Substitutions in a minibinder against SecB

The target was the preprotein translocase subunit SecB from Bacteroidales.

Target sequence: MKAVLSPLVLKDFAIVESRFEFVPQSDDVDDIEVLFNAYSIDLDFEYSKNEHFIANAVRVMINHPEDSNKLAGYSLMVEGTSIFEFKDSDELTLEDKASLMNYSGLSITINQIRGFITALTSYAPFGRYNLPTIDVNDLLSQKHAIMEKDKESESK

Starting binder sequence: MSSISFTPEDAERLRRQVNEIVEEMPPAEREAVRSLLARLEDGDDDDVERAFIQLIAYVFRFSRRNGNSSFSLEF

Predicted structure:
Amino acid sequence: MKAVLSPLVLKDFAIVESRFEFVPQSDDVDDIEVLFNAYSIDLDFEYSKNEHFIANAVRVMINHPEDSNKLAGYSLMVEGTSIFEFKDSDELTLEDKASLMNYSGLSITINQIRGFITALTSYAPFGRYNLPTIDVNDLLSQKHAIMEKDKESESK
Amino acid sequence: MSSISFTPEDAERLRRQVNEIVEEMPPAEREAVRSLLARLEDGDDDDVERAFIQLIAYVFRFSRRNGNSSFSLEF
Repeated sequence: MKAVLSPLVLKDFAIVESRFEFVPQSDDVDDIEVLFNAYSIDLDFEYSKNEHFIANAVRVMINHPEDSNKLAGYSLMVEGTSIFEFKDSDELTLEDKASLMNYSGLSITINQIRGFITALTSYAPFGRYNLPTIDVNDLLSQKHAIMEKDKESESK
Repeated sequence: MSSISFTPEDAERLRRQVNEIVEEMPPAEREAVRSLLARLEDGDDDDVERAFIQLIAYVFRFSRRNGNSSFSLEF
């Protein structure tokens, strides 16, 4: 199977901020994987674009629960930014191109941050933490819902 | 060369949008953002790309800090 290249071209990616804290356990933890699976994961993102480029900024917060103390192990914040160029395609509508770019751009940037987190935690006391697979469609839906709520607040 | 290309028009639109929010940033961030905007105008291709990434980081932080998740740069 030959791969067909995406019209969304990744030009660069950079980690622009990261914070790592090891949170000492107060009690024995028998299964680190169970602990890792309990971490809250918060993600926010934004696009900045013109007719030639898209920048996608993503921030991931791991083990920063709103209503309780941090769990033992890792507490992380990572922010990365990707820059994409858009290659024109006559076969796609503008709406189709924008949808593809938003989904693929976000997915690629999350994966770059995942690789960074894996590498960073490979040096950490409990070993590698792999960011779980994220439902990108759900993230996009949540972002749209937040934007609609903000518009209602402004009109009041 | 795989550089990012900004037209003068794109750079000017970006500068105008950033200037709408720059005064609401903490003083240290304001100075950094103004320096980055100058680099976008005067830098070579690699310097422009690095300045743009940093600028996007400041704008994204501003948007999160002020609760405006709908803020984005379109230039």

Every structure and effect described here was computed, and none comes from a binding experiment.

Step 1. S69A replaced a binder loop serine that had a backbone hydrogen bond with target Lys143. The substitution was predicted to be harmless, and the starting sequence remained the working design. Ala69 only grazed target Glu46, Lys143, Ile146 and Asp150, while binder Leu73 gained a backbone hydrogen bond with target Ser48. The Lys143 bond appeared dispensable.

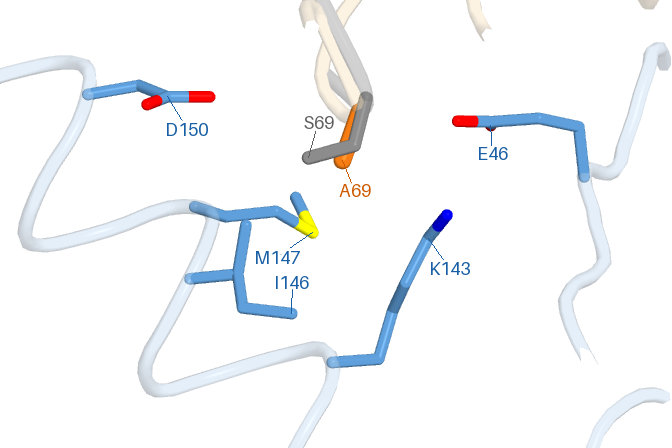
S69A near target Glu46, Lys143, Ile146 and Asp150, with the old side chain gray, the new one orange and target residues blue. Dashes in these pictures mark polar contacts in a single prediction; some don't hold up in repeat predictions, and the text doesn't count them.

Step 2. I53L and F60A altered the binder's third helix. Ile53 had rested on target Ala14 and Ile83, and Phe60 had covered a broad strand surface including Asp44, Glu46, Ala57 and Arg59. The pair ranked far lower and was dropped. No reliable complex emerged. Removing the large ring was a plausible cause, although the reshaped side chain at 53 could have contributed.

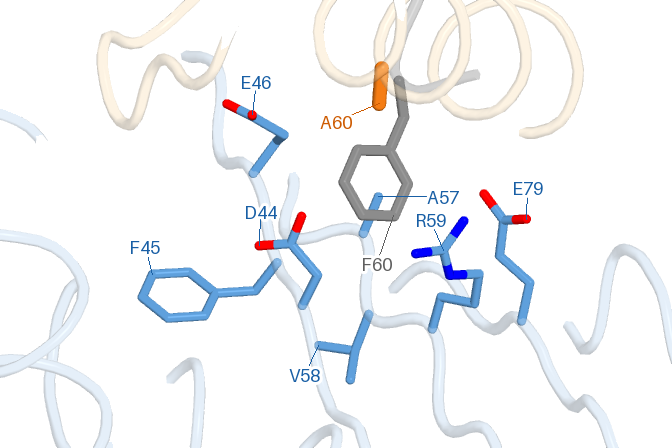
F60A beside target Asp44, Glu46, Ala57, Arg59 and Glu79.

Step 3. S69N, F71L and F75N changed the binder's tail. Ser69 had bonded to target Lys143, Phe71 had brushed Glu46, and Phe75 had lain against Lys49 and Asn50, pairing its backbone with Lys49. Predicted affinity decreased sharply, and the set was discarded. The binder could not be placed with confidence, perhaps because the tail lost both aromatic rings.

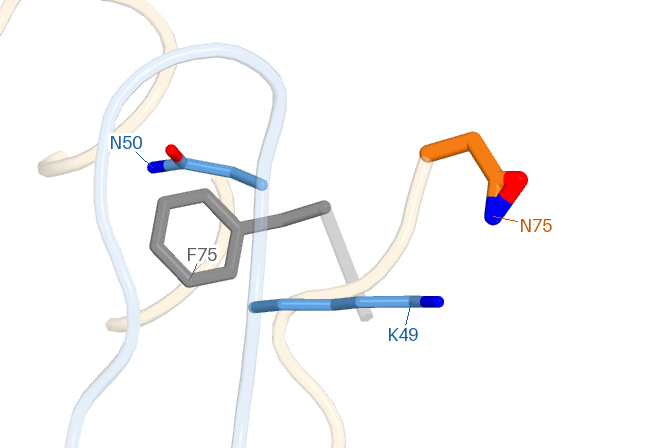
F75N beside target Lys49 and Asn50.

Step 4. F60G and F75S replaced the binder ring over target Glu46 and Ala57 and the one against Lys49 and Asn50. Together they were predicted to be very harmful and were not kept. The binding position became uncertain. Both removed nonpolar surface, and glycine can also weaken a helix, but their shares could not be separated.

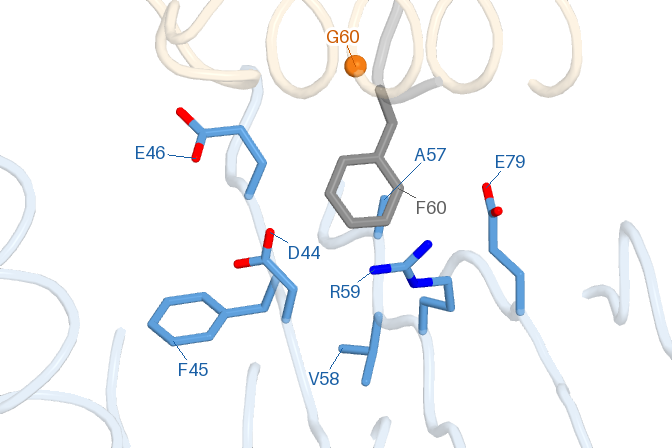
F60G overlaid on the working design's pose, near target Asp44, Glu46, Ala57 and Arg59.

Step 5. F52Y added a hydroxyl to a third-helix ring that sat on target Ala55 and Ile83. This was predicted to improve binding, and the variant became the working design. Tyr52 hydrogen-bonded to target Ser48 and lay against Ser48, Phe53 and Ala55. Tyrosine probably suited the site because it kept an aromatic face on the nonpolar patch while reaching a polar partner at its edge.

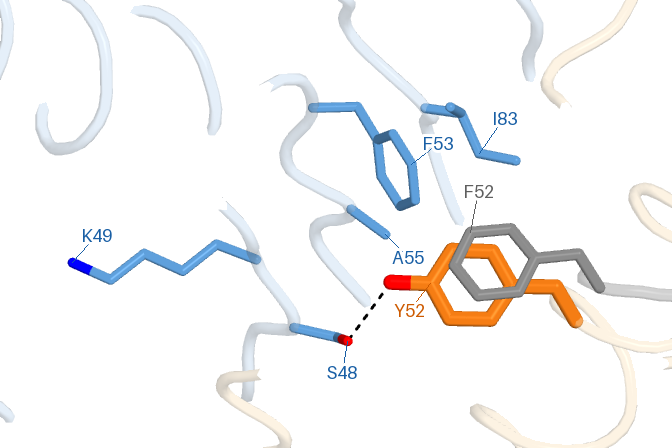
F52Y among target Ser48, Phe53, Ala55 and Ile83.

Step 6. M1Y, A57D and F60R came together. Binder Met1 had lightly contacted target Lys11, binder Ala57 had skimmed Val16 and Glu79, and Phe60 still covered its strand patch. The variant ranked far lower and was set aside. It gave no dependable model of the complex. Aspartate near target Glu79 and arginine near target Arg59 could each have met repulsion, in addition to the loss of the ring.

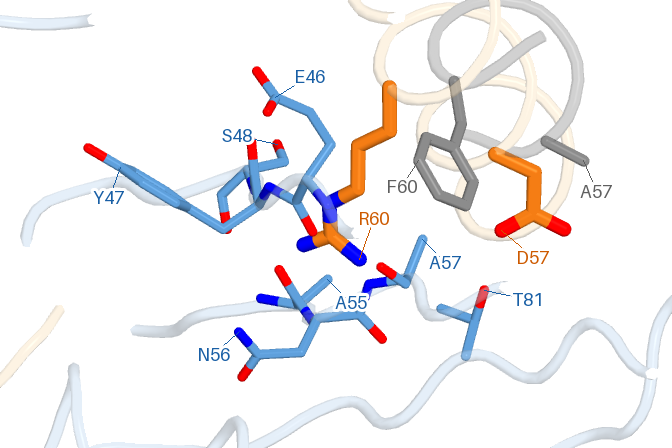
F60R and A57D overlaid on the working design's pose, near target Glu46, Ser48, Ala55, Ala57 and Thr81.

Step 7. E49N replaced a third-helix glutamate that touched target Ile83 and pressed against the similarly charged Asp12. Predicted affinity increased, and the substitution was carried forward. Asn49 kept both contacts and hydrogen-bonded to Asp12, while binder Ser70 gained a backbone bond with target Asp150. The likely benefit was the exchange of a repelling charge for a neutral hydrogen-bond donor.

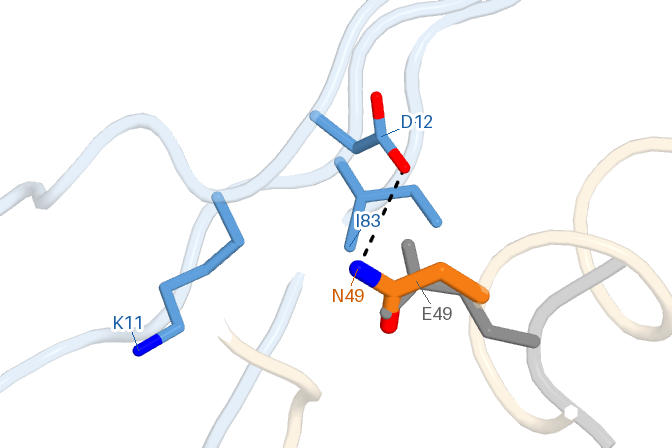
E49N beside target Lys11, Asp12 and Ile83.

Step 8. R64K and E74Q altered two charged binder residues. Arg64 had formed a salt bridge with target Glu79 despite lying against Arg59, and Glu74 had hydrogen-bonded to Tyr47 and touched Lys49. The pair was predicted to impair binding and was rejected. Lys64 bridged to target Asp44 instead, Gln74 kept only the Lys49 contact, and binder Tyr52 lost contacts with Ser48. The new salt bridge apparently did not offset these losses.

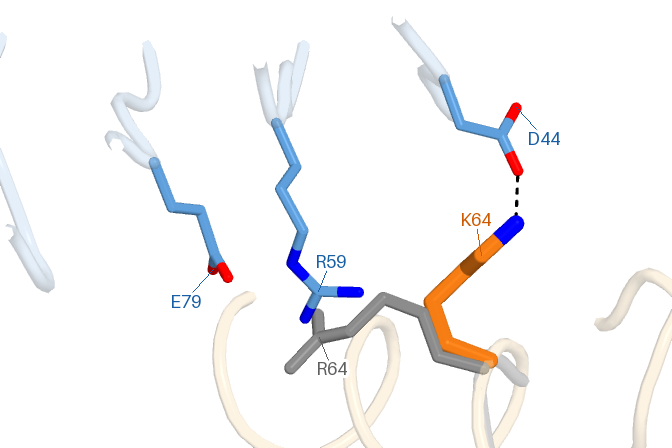
R64K among target Asp44, Arg59 and Glu79.

Step 9. F6G and I56L changed binder Phe6, which leaned on target Phe53, and Ile56, which touched Ser48 and Thr81. This combination ranked much lower, leaving the working design unchanged. Gly6 merely grazed target Asn50, Leu56 retained only Ser48, and the binder's N-terminus lost contacts with Lys11 and Asp12. Losing the contact between the two phenylalanines seemed the likelier cause, though it was not isolated.

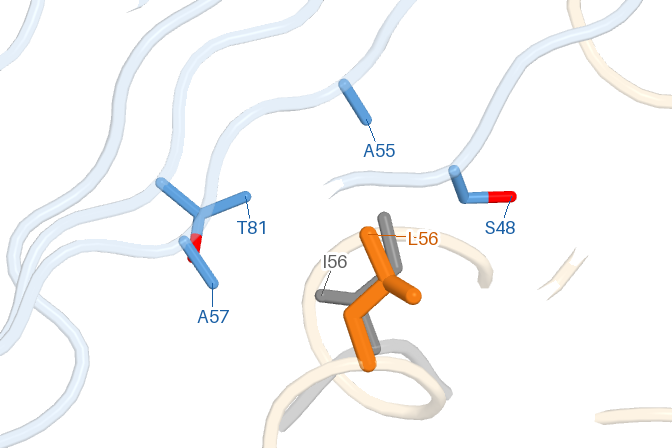
I56L near target Ser48, Ala55, Ala57 and Thr81.

Step 10. I21L and E23A changed first-helix residues with no lasting target contact, while L73I changed a tail residue that touched target Ser48 and paired its backbone with Tyr47 and Lys49. Predicted affinity decreased, and none was retained. Ile73 preserved those interactions, and positions 21 and 23 still made none. The contacts did not explain the decline.

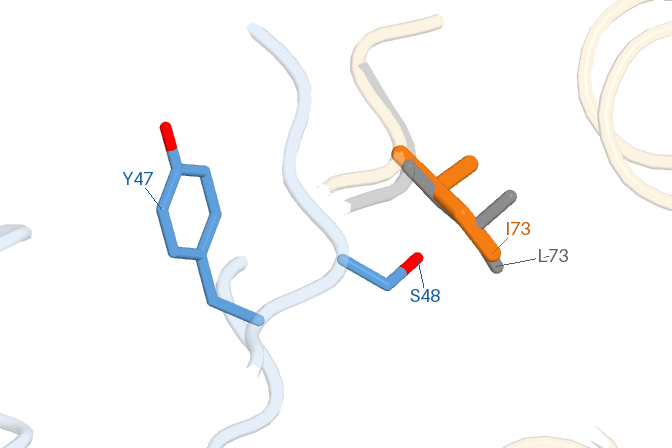
L73I beside target Tyr47 and Ser48.

Step 11. S72T added a methyl group to a tail serine that touched target Tyr47 and had a backbone hydrogen bond with Glu46. The variant ranked about the same, so serine stayed. Thr72 lay against Tyr47 and Lys49 without the Glu46 bond, and binder Glu74 lost its hold on Tyr47. Binder Asp10 gained contact with target Phe53, and the changes may have balanced.

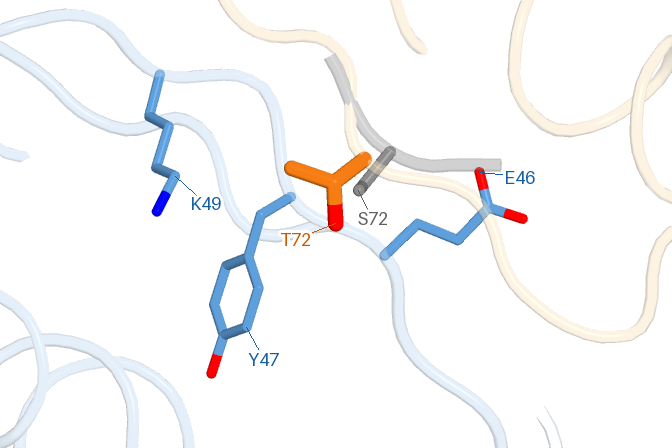
S72T beside target Glu46, Tyr47 and Lys49.

Step 12. F71Y was combined with L73I. Binder Phe71 had a backbone hydrogen bond with target Glu46, and Leu73 ran along Tyr47, Ser48 and Lys49. The pair was predicted to be helpful, and both entered the working design. Tyr71 only brushed Glu46, and Ile73 kept leucine's contacts. Elsewhere, binder Ile4, Arg50 and Phe60 gained contacts with target Glu85, Asp12 and Tyr47 respectively, while Ile56 loosened. Isoleucine favors an extended backbone and may have suited the strand pairing, but its presence in step 10 cautioned against crediting it alone.

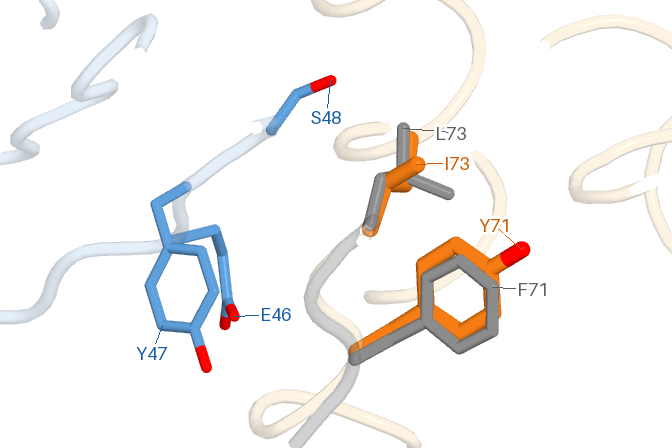
L73I and F71Y along target Glu46, Tyr47 and Ser48.

Step 13. V18I enlarged a first-helix residue that had no steady contact with the target. Predicted affinity was essentially unchanged, and valine was kept. Ile18 also stayed clear of the interface, which probably explained the tolerance.

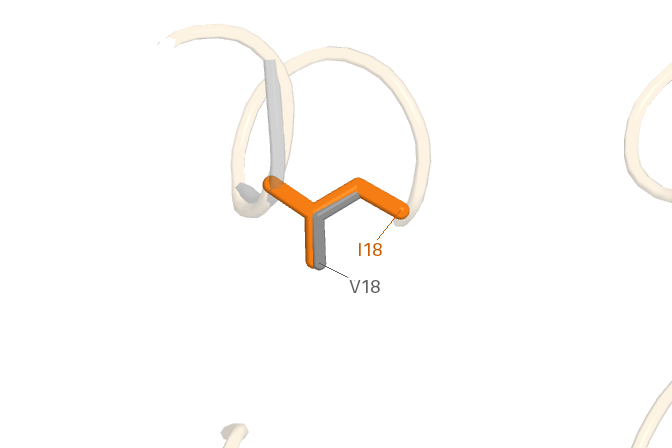
V18I, with no target residue near enough to draw.

Step 14. R61L replaced a third-helix arginine that formed a salt bridge with target Glu17 and a hydrogen bond with the backbone of Val16. This single substitution was predicted to impair binding severely and was abandoned. No trustworthy binding arrangement remained. Leucine could supply neither interaction, suggesting that arginine's charge and reach anchored the helix here.

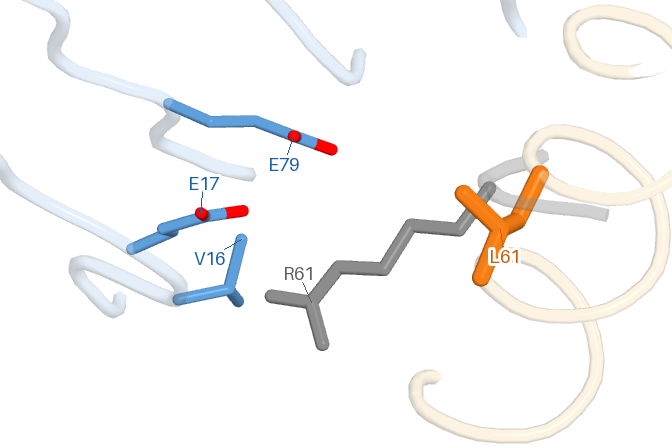
R61L overlaid on the working design's pose, near target Val16, Glu17 and Glu79.

Step 15. D10Q and E74Q neutralized two binder acids, which hydrogen-bonded to target Asn50 and Tyr47 respectively. The variant ranked lower and was not adopted. Both bonds disappeared, with Gln10 only skimming the target from Asn50 to Phe53 and Gln74 touching just Lys49. As in step 8, glutamine seemed a poorer partner for Tyr47, although again it was not changed alone.

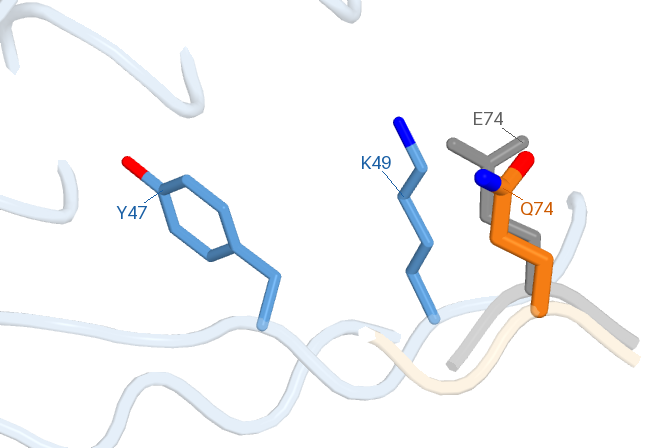
E74Q beside target Tyr47 and Lys49.

Step 16. E74P changed only the binder glutamate that bonded to target Tyr47 and rested on Lys49. Predicted affinity decreased steeply, so Glu74 remained. Pro74 made no persistent target contact, and binder Tyr52 lost contacts with Ser48. Besides removing the carboxylate, proline may have distorted the backbone between the strand-pairing residues 73 and 75.

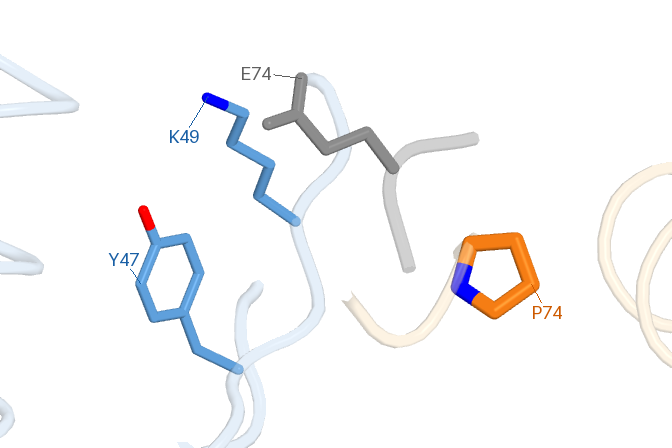
E74P beside target Tyr47 and Lys49.

Step 17. N49D was paired with the reversion I73L. Binder Asn49 now hydrogen-bonded to the backbone of target Lys11 and touched Asp12 and Ile83, while Ile73 paired with Tyr47 and Lys49. The combination was predicted to be harmful and was dropped. Asp49 lost the hydrogen bond and put negative charge back beside Asp12, whereas Leu73 kept the same contacts. Renewed repulsion was the likelier explanation, consistent with step 7.

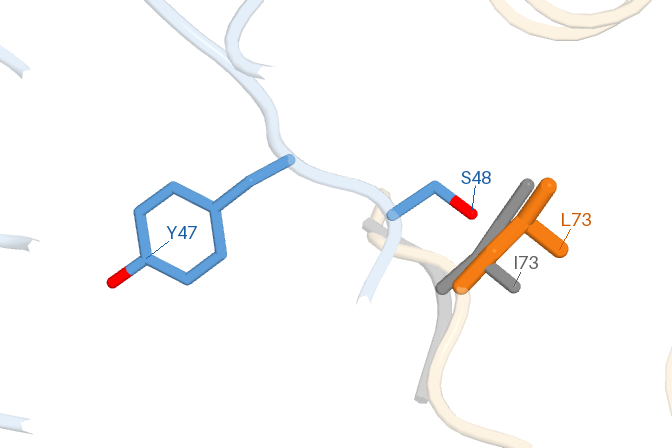
I73L beside target Tyr47 and Ser48.

Step 18. E9D, I56L and S69R were made together. Binder Glu9 had no steady target contact, Ile56 now only grazed target Ser48, Ala55 and Thr81, and Ser69 had its backbone bond with Lys143. The variant ranked higher, and all three were kept. Asp9 stayed off the interface, Leu56 settled against Ser48, and Arg69 lay on target Ile146 despite the nearby positive Lys149. Binder Tyr71 and Ser72 gained backbone hydrogen bonds with Glu46. A better-seated tail may have helped, though no substitution could be credited alone. The acceptance of Leu56 here pointed further toward F6G as the problem in step 9.

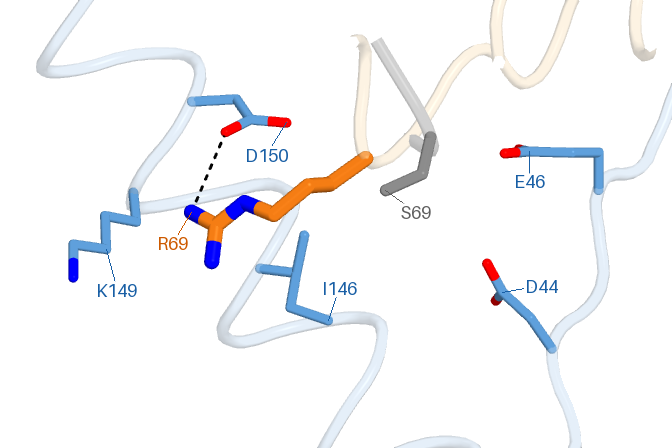
S69R near target Asp44, Glu46, Ile146, Lys149 and Asp150.

That variant was the best overall, carrying E9D, E49N, F52Y, I56L, S69R, F71Y and L73I. It ranked far higher than the start, and its interface was predicted with confidence.

Final binder sequence: MSSISFTPDDAERLRRQVNEIVEEMPPAEREAVRSLLARLEDGDDDDVNRAYIQLLAYVFRFSRRNGNRSYSIEF

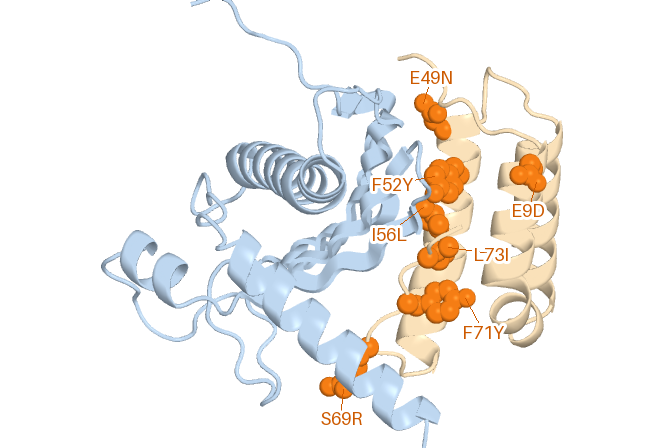
The final complex, with the target pale blue, the binder pale orange and side chains differing from the start as orange spheres.

The predictions favored a binder that laid a helix across the target's strands and paired its tail with target residues 46 to 49. On the helix, the clearest preferences were neutral Asn49 beside target Asp12, Tyr52 reaching Ser48 from the nonpolar patch at Phe53 and Ala55, and Arg61 engaging Glu17 and the Val16 backbone. Binder Ile53 over target Ala14 and Ile83, Phe60 over Glu46 and Ala57, and Arg64 bridging to Glu79 also looked worth keeping, although they were changed only in combinations.

In the tail, the predictions favored an extended backbone through positions 71 to 75, with Glu74 bonding to target Tyr47 and Phe75 against Lys49 and Asn50. Near the binder's N-terminus, they supported Phe6 against target Phe53 and Asp10 bonding to Asn50, again on evidence from combined substitutions. Binder positions 18, 69 and 72 allowed some variation. The results argued against an acid at binder position 49, loss of the arginine at 61, proline and probably glutamine at 74, and small or polar replacements for the rings at 6, 60 and 75.